Mutations in a minibinder designed against a ParE toxin

The target was the ParE toxin of the type II toxin-antitoxin system ParDE from Actinomyces.

Target sequence: MRSYVVRYLPRAQQELADAGLSVLEVSGDVDSAVRTVRHIVTVINSLSTMPSRHRVYTPSRSLSREYRYVRADQHLAFYWVDDESATVTVVRIIHVRADISRHLE

Starting binder sequence: DEDDEGEEVEVPGESPERKEARRAVRRIARRLVREGMKKYNKEEDKAIKEDPELRALYEAAEAEGSDELYEKVWKLYVKRMAEAKKALQ

Computed backbone of the complex, before any changes:
């Protein structure tokens, strides 16, 4: 089984924290916020194996690169797969209710 | 671990308990990312030590805090790994 290196762009790192902070704001519950962050990270870590099994995001407009995504509770993690380097790069972590087309390039 | 977020924006009326909770959430997120990437950073770090171009670019990325420079480091690292793989075949 080929193992992929999983990396986060700095914006995705910030958005992971923002996801937890958003849950904290809505729920007032630190434990819920922490569980959300841990869950997102667990799902992202699973991308180290077979990351191309998840859906390709296919918008009507051209993007600079092919994005795949995976859902973790109320958030989507958008990522690139480079098979030659065996690398997964997490680009964005976006709430499912956000306007996705405004967040991707 | 650092418990000061540094750039934290004041939230009007926020209790000390809520401020502490926000700091805890940020700290955990940073830690989990760092731990996940630390495993993979070992191989990149070795390549940076062995390649003067990677090292110079990485130092520039660190100094500037630039996503674009970090991406350039990654792309150069990937190129070097591909070249090394080809040389072994």
């Amino acid at each position: 089984m080929r193992s992929y290196v999983v990396r986060y762009l700095p914006r995705a790192q910030q958005e992971l924290a923002d996801a937890g902070l958003s849950v904290l704001e809505v729920s007032g519950d630190v434990d819920s916020a922490v569980r959300t962050v841990r869950h997102i990270v667990t799902v992202i870590n699973s991308l180290s194996t077979m990351p191309s099994r998840h859906r390709v995001y296919t918008p009507s407009r051209s993007l600079s690169r092919e994005y795949r995504y995976v859902r973790a509770d109320q958030h989507l993690a958008f990522y690139w797969v480079d098979d030659e380097s065996a690398t997964v790069t997490v680009v964005r972590i976006i709430h499912v209710r956000a306007d996705i087309s405004r967040h991707l390039e | 671990d650092e418990d000061d977020e540094g750039e934290e924006v004041e939230v009007p009326g926020e209790s000390p308990e809520r401020k502490e909770a926000r700091r805890a959430v940020r700290r955990i997120a940073r830690r989990l990312v760092r731990e996940g990437m630390k495993k993979y950073n070992k191989e990149e770090d070795k390549a940076i030590k062995e390649d003067p171009e990677l090292r110079a670019l990485y130092e520039a990325a660190e100094a500037e805090g630039s996503d674009e420079l970090y991406e350039k480091v990654w792309k150069l690292y990937v190129k070097r790994m591909a070249e090394a793989k080809k040389a072994l075949q």

All structures and binding effects described here, however plausible, were computed rather than measured.

Trial 1 introduced P12E, Y40I and D67L into the starting binder, the first template. Loop residue P12 had no steady target contact, Y40 in helix 2 lay against target V5, and D67 in helix 4 grazed target P10 and R11. The variant was a poorer predicted binder. It could not be placed confidently on the target, leaving the cause unclear.

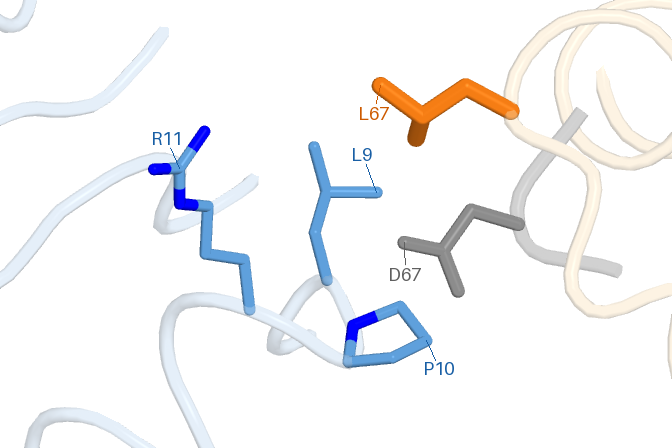
D67L near target L9, P10 and R11, overlaid on the earlier pose, with the old side chain gray, the new one orange and target residues blue. The close-ups each come from a single predicted structure, whose polar contacts are dashed; a bond that most other predictions lack is treated as absent in the text.

Trial 2 paired Y40R, at the contact with target V5, with Y70E, at a helix 4 position lacking steady contacts. By the model, binding became less likely. R40 found no lasting partner, E70 only brushed target R7, and binder E44 lost its salt bridge to R7. Removing an aromatic ring beside the target's V5 strand may have loosened this region.

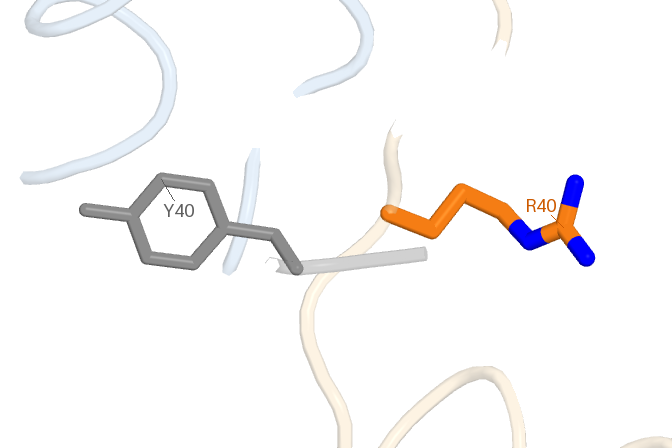
Y40R, with the old binder overlaid on the new pose and no target residue close enough to draw.

In trial 3, the mutations were V25L, E71M and A82V. V25 in helix 1 rested on target G20 and L21; in helix 4, E71 skimmed target L9 and W80, and A82 had no steady contact. The result was a much poorer predicted binder, without a reliable pose. Leucine may have been too bulky against the target helix at G20, although its effect was not isolated.

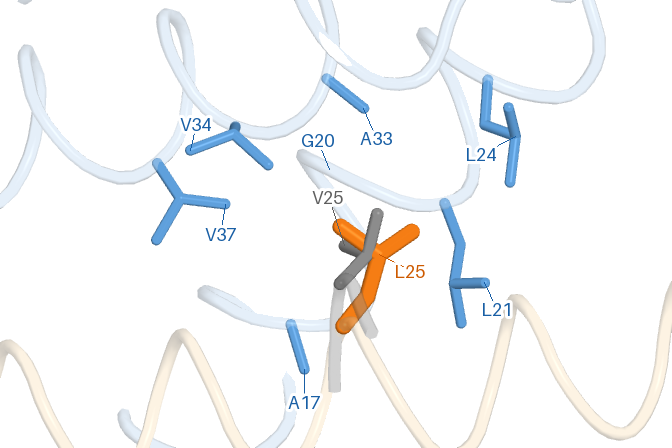
V25L among target A17, G20, L21 and L24.

Trial 4 combined R26H, M37L and D67E. R26 in helix 1 lay on target L21, loop residue M37 covered target R7 and Y8, and D67 grazed target P10 and R11. This variant was far less likely to bind, by the model. No dependable complex emerged to show which mutation mattered.

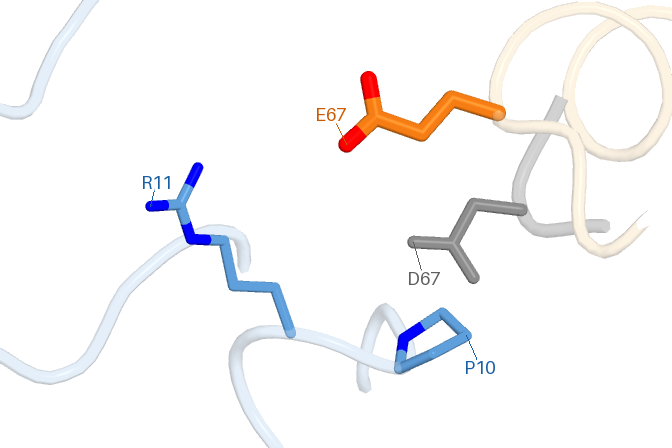
D67E near target P10 and R11, overlaid on the earlier pose.

R26Y, Y40K and E44I made up trial 5. The original residues touched target L21, touched target V5 and formed a salt bridge with target R7, respectively. A much poorer predicted binder resulted, and its placement was uncertain. Losing the acid at 44 while adding a lysine at 40 plausibly disfavored an approach to the positive R7.

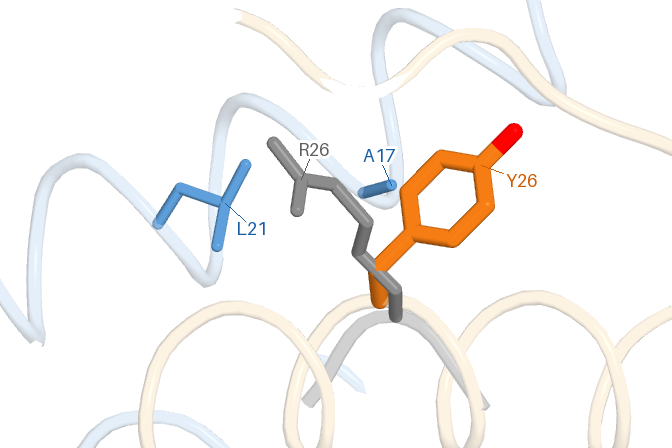
R26Y beside target A17 and L21.

Trial 6 tested L32F and E44Q. L32 in helix 1 sat against target R38 and V41, while E44 in helix 2 paired with target R7. The model rated the variant less likely to bind. F32 kept the leucine's partners and added target V37, but Q44 made no steady contact. The wider hydrophobic contact may not have repaid the lost salt bridge.

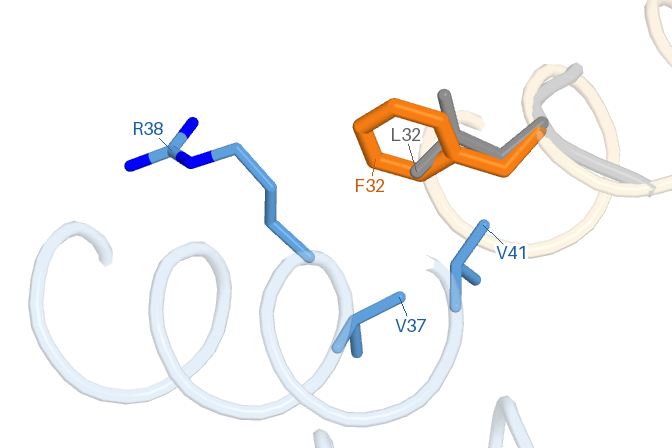
L32F against target V37, R38 and V41.

Trial 7 altered helix 4 with D67W and W74Q. D67 had only grazed target P10 and R11, whereas W74 lay across target R7 and T87. The pair gave a poorer predicted binder with no trustworthy pose. Glutamine could hardly replace the broad indole face against arginine, though the added bulk at 67 may also have contributed.

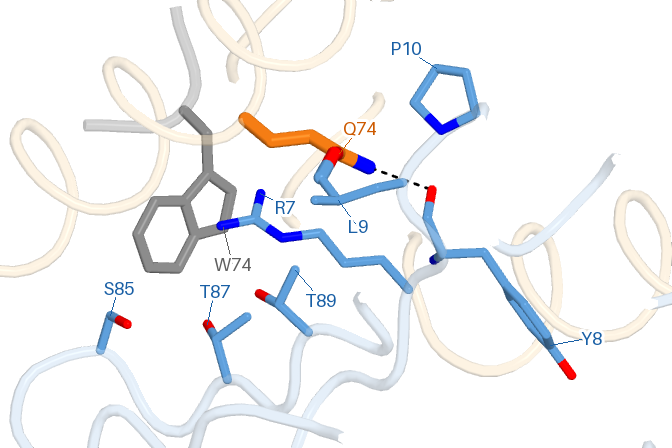
W74Q near target R7, S85 and T87.

Trial 8 brought together Y40I, W74Y and A82D. Y40 touched target V5, W74 touched target R7 and T87, and A82 had no steady partner. The variant was less likely to bind, by the model. I40 and Y74 retained those contacts, Y74 added a hydrogen bond to T87, and D82 stayed unengaged. Smaller side chains may have covered the surface less well, and binder D67 and E68 now lay close to the like-charged target E105.

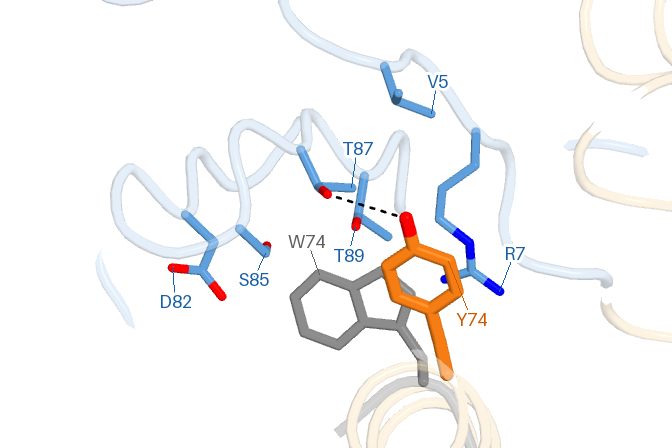
W74Y near target R7, D82 and T87.

Trial 9 comprised M37H, N41Y and D67L. M37 covered target R7 and Y8, N41 in helix 2 just reached target R7, and D67 grazed target P10 and R11. This was a much better predicted binder, and it became the template. H37 settled on target V5, while Y41 lay against target R7 and hydrogen-bonded to the backbone of Y8. L67 met target Y67, W80 and V91, a hydrophobic patch better suited to leucine than aspartate. Binder Y40 also gained packing and a hydrogen bond with target R7, and binder Y70 reached target L9. The gain could not be assigned to one mutation, and D67L had not been sufficient alongside the other mutations of trial 1.

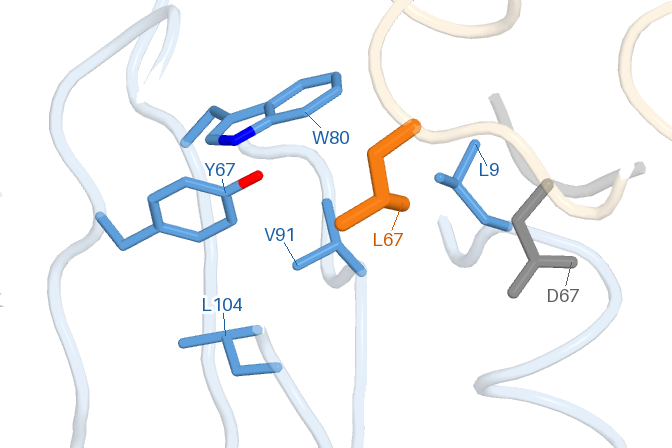
D67L among target L9, Y67, W80, V91 and L104, with the old binder overlaid on the new pose.

Trial 10 applied V25K, H37Y and W74N to the new template. V25 rested on target G20 and L21, H37 touched target V5, and W74 lay on target R7 and T87 while hydrogen-bonding to target D82. By the model, binding was far less likely, and no confident arrangement was found. A charge in the snug helix contact and the loss of the indole were both plausible causes.

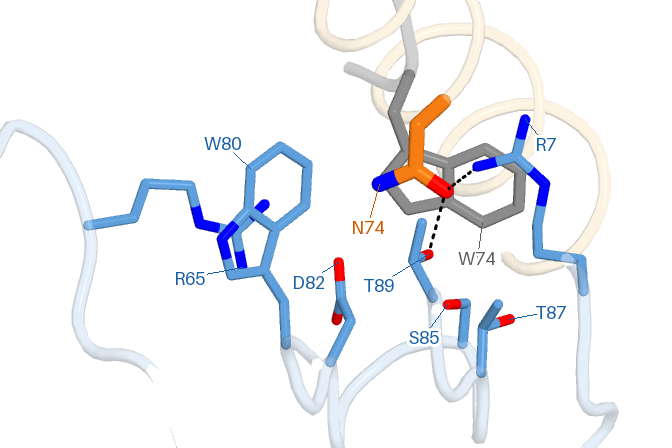
W74N near target R7, D82 and T87.

Trial 11 joined G65D, in a loop without steady target contact, to Y70W, at a residue lying on target L9 and P10. The variant was a better predicted binder, and both mutations passed into the template. D65 formed a salt bridge with target R11, and W70 kept the tyrosine's partners. The charge pair, the larger ring on a nonpolar surface, or both may have helped.

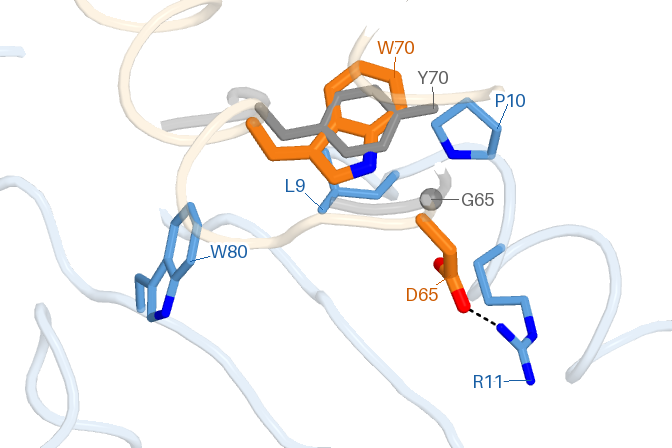
Y70W and G65D beside target L9, P10, R11 and W80.

In trial 12, V33R, W70F and A82R were made together. V33 in helix 1 touched target Y8 and Q13, W70 covered target L9 and P10, and A82 had no steady contact. The outcome was a much poorer predicted binder. R33 added target L16 and a hydrogen bond to Q13, F70 kept the same partners, and R82 formed a salt bridge with target E84. However, binder A29 lost target L16, and binder H37 lost a hydrogen bond to the backbone of target V6. The long arginine at 33 may have displaced its neighbors.

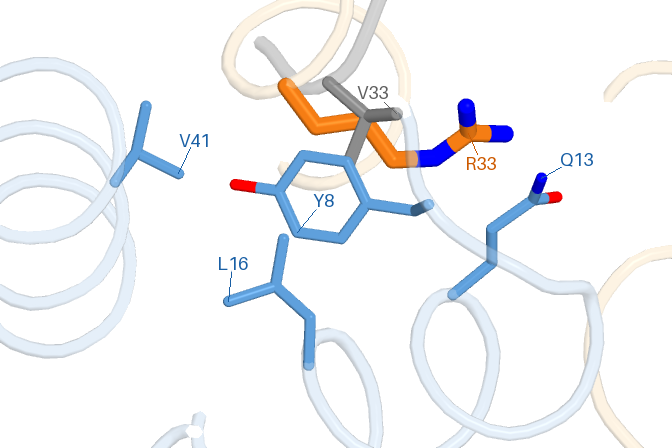
V33R among target Y8, Q13, L16 and V41.

Trial 13 shortened side chains through I28A, E71A and W74V. I28 in helix 1 touched target V34, and W74 touched target R7 and T87. E71 lay against target R65 and W80, with a salt bridge to R65 and a hydrogen bond to target S64. Binding was less likely, by the model. A28 and A71 still packed at their sites, but the polar bonds at 71 vanished, V74 touched target W80 instead, and binder H37 left target V5 and V6. The short residues probably could not reach their predecessors' full set of partners.

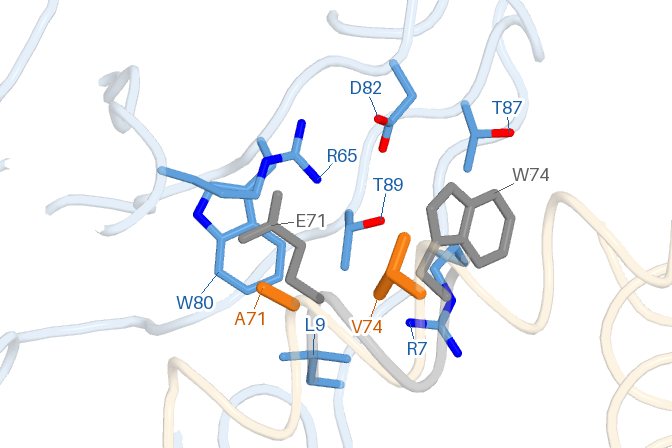
W74V and E71A near target R7, R65, W80 and T87.

Trial 14 used V33R and A82R with V78A. V33 touched target Y8 and Q13, A82 was unengaged, and V78 in helix 4 brushed target S85. The variant proved a poorer predicted binder. The arginines made the same contacts as in trial 12, and A78 still brushed S85. Binder A29, L32 and H37 lost target L16, V41 and V5, respectively, again suggesting crowding by R33. The milder decline than in trial 12 hinted that keeping W70 helped.

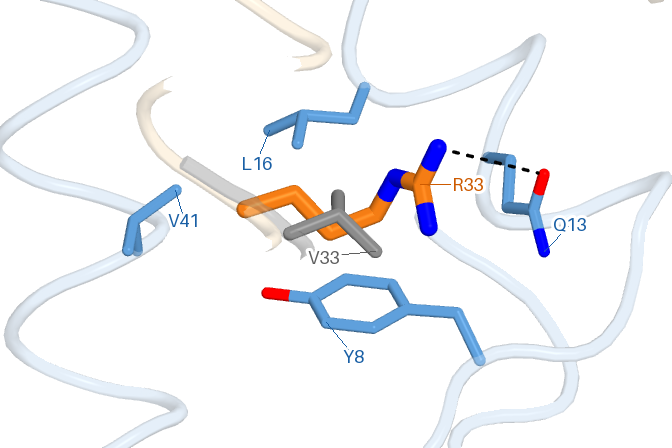
V33R beside target Y8, Q13 and L16.

Trial 15 examined L32D, Y40R and Y58W. L32 sat against target R38 and V41, Y40 touched target V5 and R7 with a hydrogen bond to the latter, and Y58 in helix 3 skimmed target P10. The model made this variant far less likely to bind. D32 gained a salt bridge with R38 and stayed against V41, R40 kept V5 but approached the like-charged R7, and W58 only brushed R7. Binder L67 also lost target W80. Repulsion and a charge placed against valine may have outweighed the new bridge.

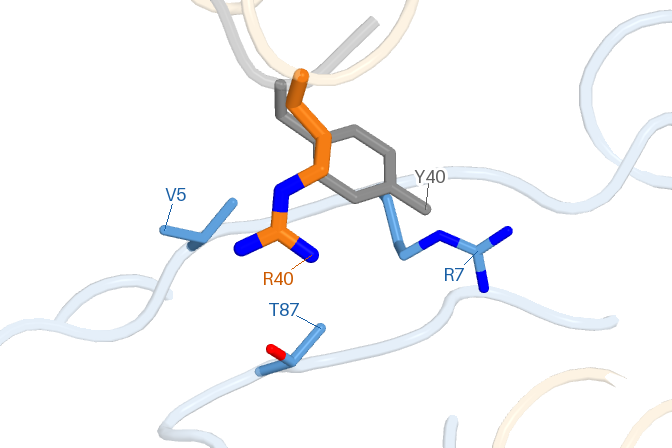
Y40R near target V5, R7 and T87.

Trial 16 coupled Y41R with V78A. Y41 lay on target R7 and bonded to the backbone of target Y8, while V78 brushed target S85. The variant was about as good a predicted binder as the template, which was retained. R41 had no steady contact, A78 grazed target D82 and S85, and binder Y40 lost its hydrogen bond to R7. Binder H37 moved from target V5 and V6 onto R7, and helix 1 gained contacts with target L24 and V30. These shifts may have compensated, suggesting that Y41 was not essential.

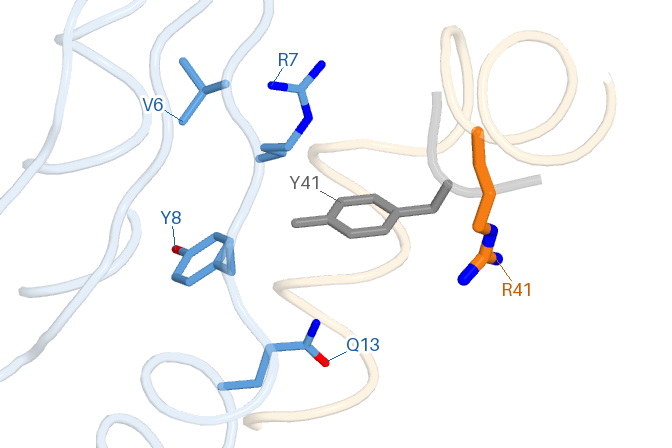
Y41R near target V6, R7, Y8 and Q13.

Trial 17 combined the reversions H37M and Y41N with W70R. H37 touched target V5 and V6 and bonded to the V6 backbone, Y41 engaged target R7 and Y8, and W70 covered target L9 and P10. A much poorer predicted binder resulted. M37 returned to R7 and Y8, N41 lacked steady contact, R70 retained only P10, and binder L67 lost target Y67. Given the tolerance at 41 in trial 16, the lost histidine bond and aromatic cover of L9 were the likelier causes.

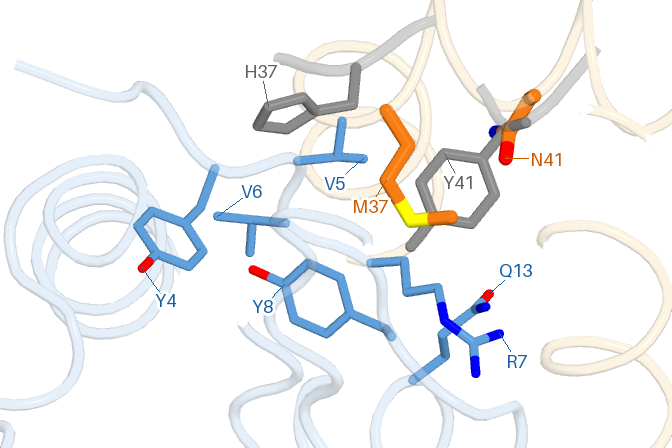
H37M and Y41N beside target V5, V6, R7 and Y8.

Trial 18 introduced R22A, V25K and W70M. R22 in helix 1 lay along target L21 and L24, V25 rested on target G20 and L21, and W70 covered target L9 and P10. By the model, the variant was far less likely to bind. Its pose was unresolved, as with every mutation tried at 25, consistent with limited room there, although other mutations always accompanied them.

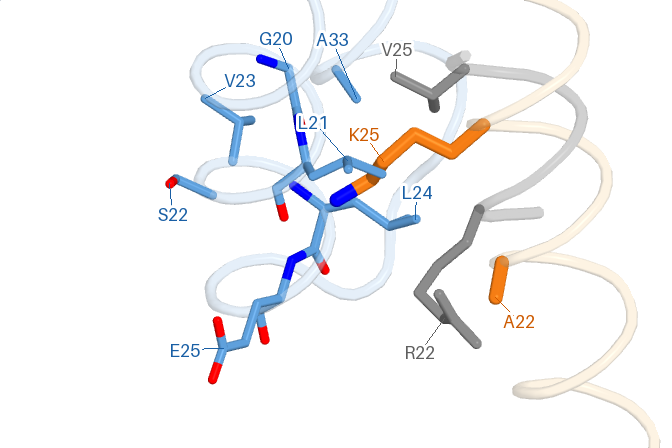
V25K and R22A near target G20, L21 and L24, overlaid on the earlier pose.

The best design was the template from trial 11, carrying M37H, N41Y, G65D, D67L and Y70W. It was a much better predicted binder than the starting design, with a confidently modelled interface.

Final binder sequence: DEDDEGEEVEVPGESPERKEARRAVRRIARRLVREGHKKYYKEEDKAIKEDPELRALYEAAEAEDSLELWEKVWKLYVKRMAEAKKALQ

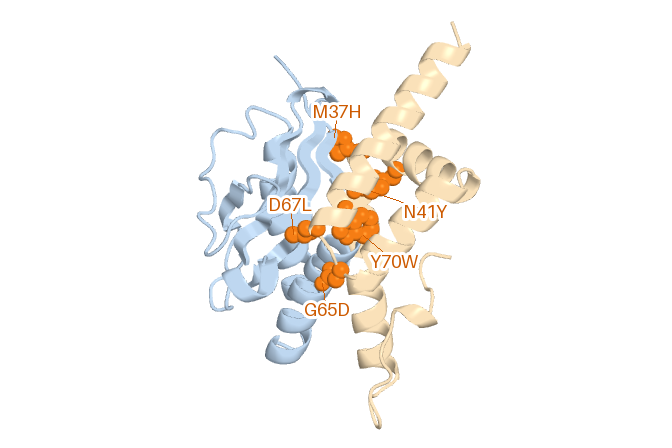
The final complex, with the target pale blue, the binder pale orange and side chains differing from the start as orange spheres.

Overall, the predictions favored compact nonpolar residues at binder positions 25, 29 and 33 and aliphatic ones at 28 and 32, facing the target's helices. Along the target's V5 to P10 stretch, they favored histidine at 37, tyrosine at 40 and tryptophan at 70 and 74, with leucine at 67 against target Y67, W80 and V91. Acidic residues at binder 44, 65 and 71 matched target R7, R11 and R65, respectively, while binder 41 and 78 appeared more tolerant. The predictions disfavored longer side chains at 25 and 33, a positive charge at 40, smaller residues at 70 and 74, and loss of the acids at 44 and 71. Because mutations were always tested in groups, these preferences remained inferences.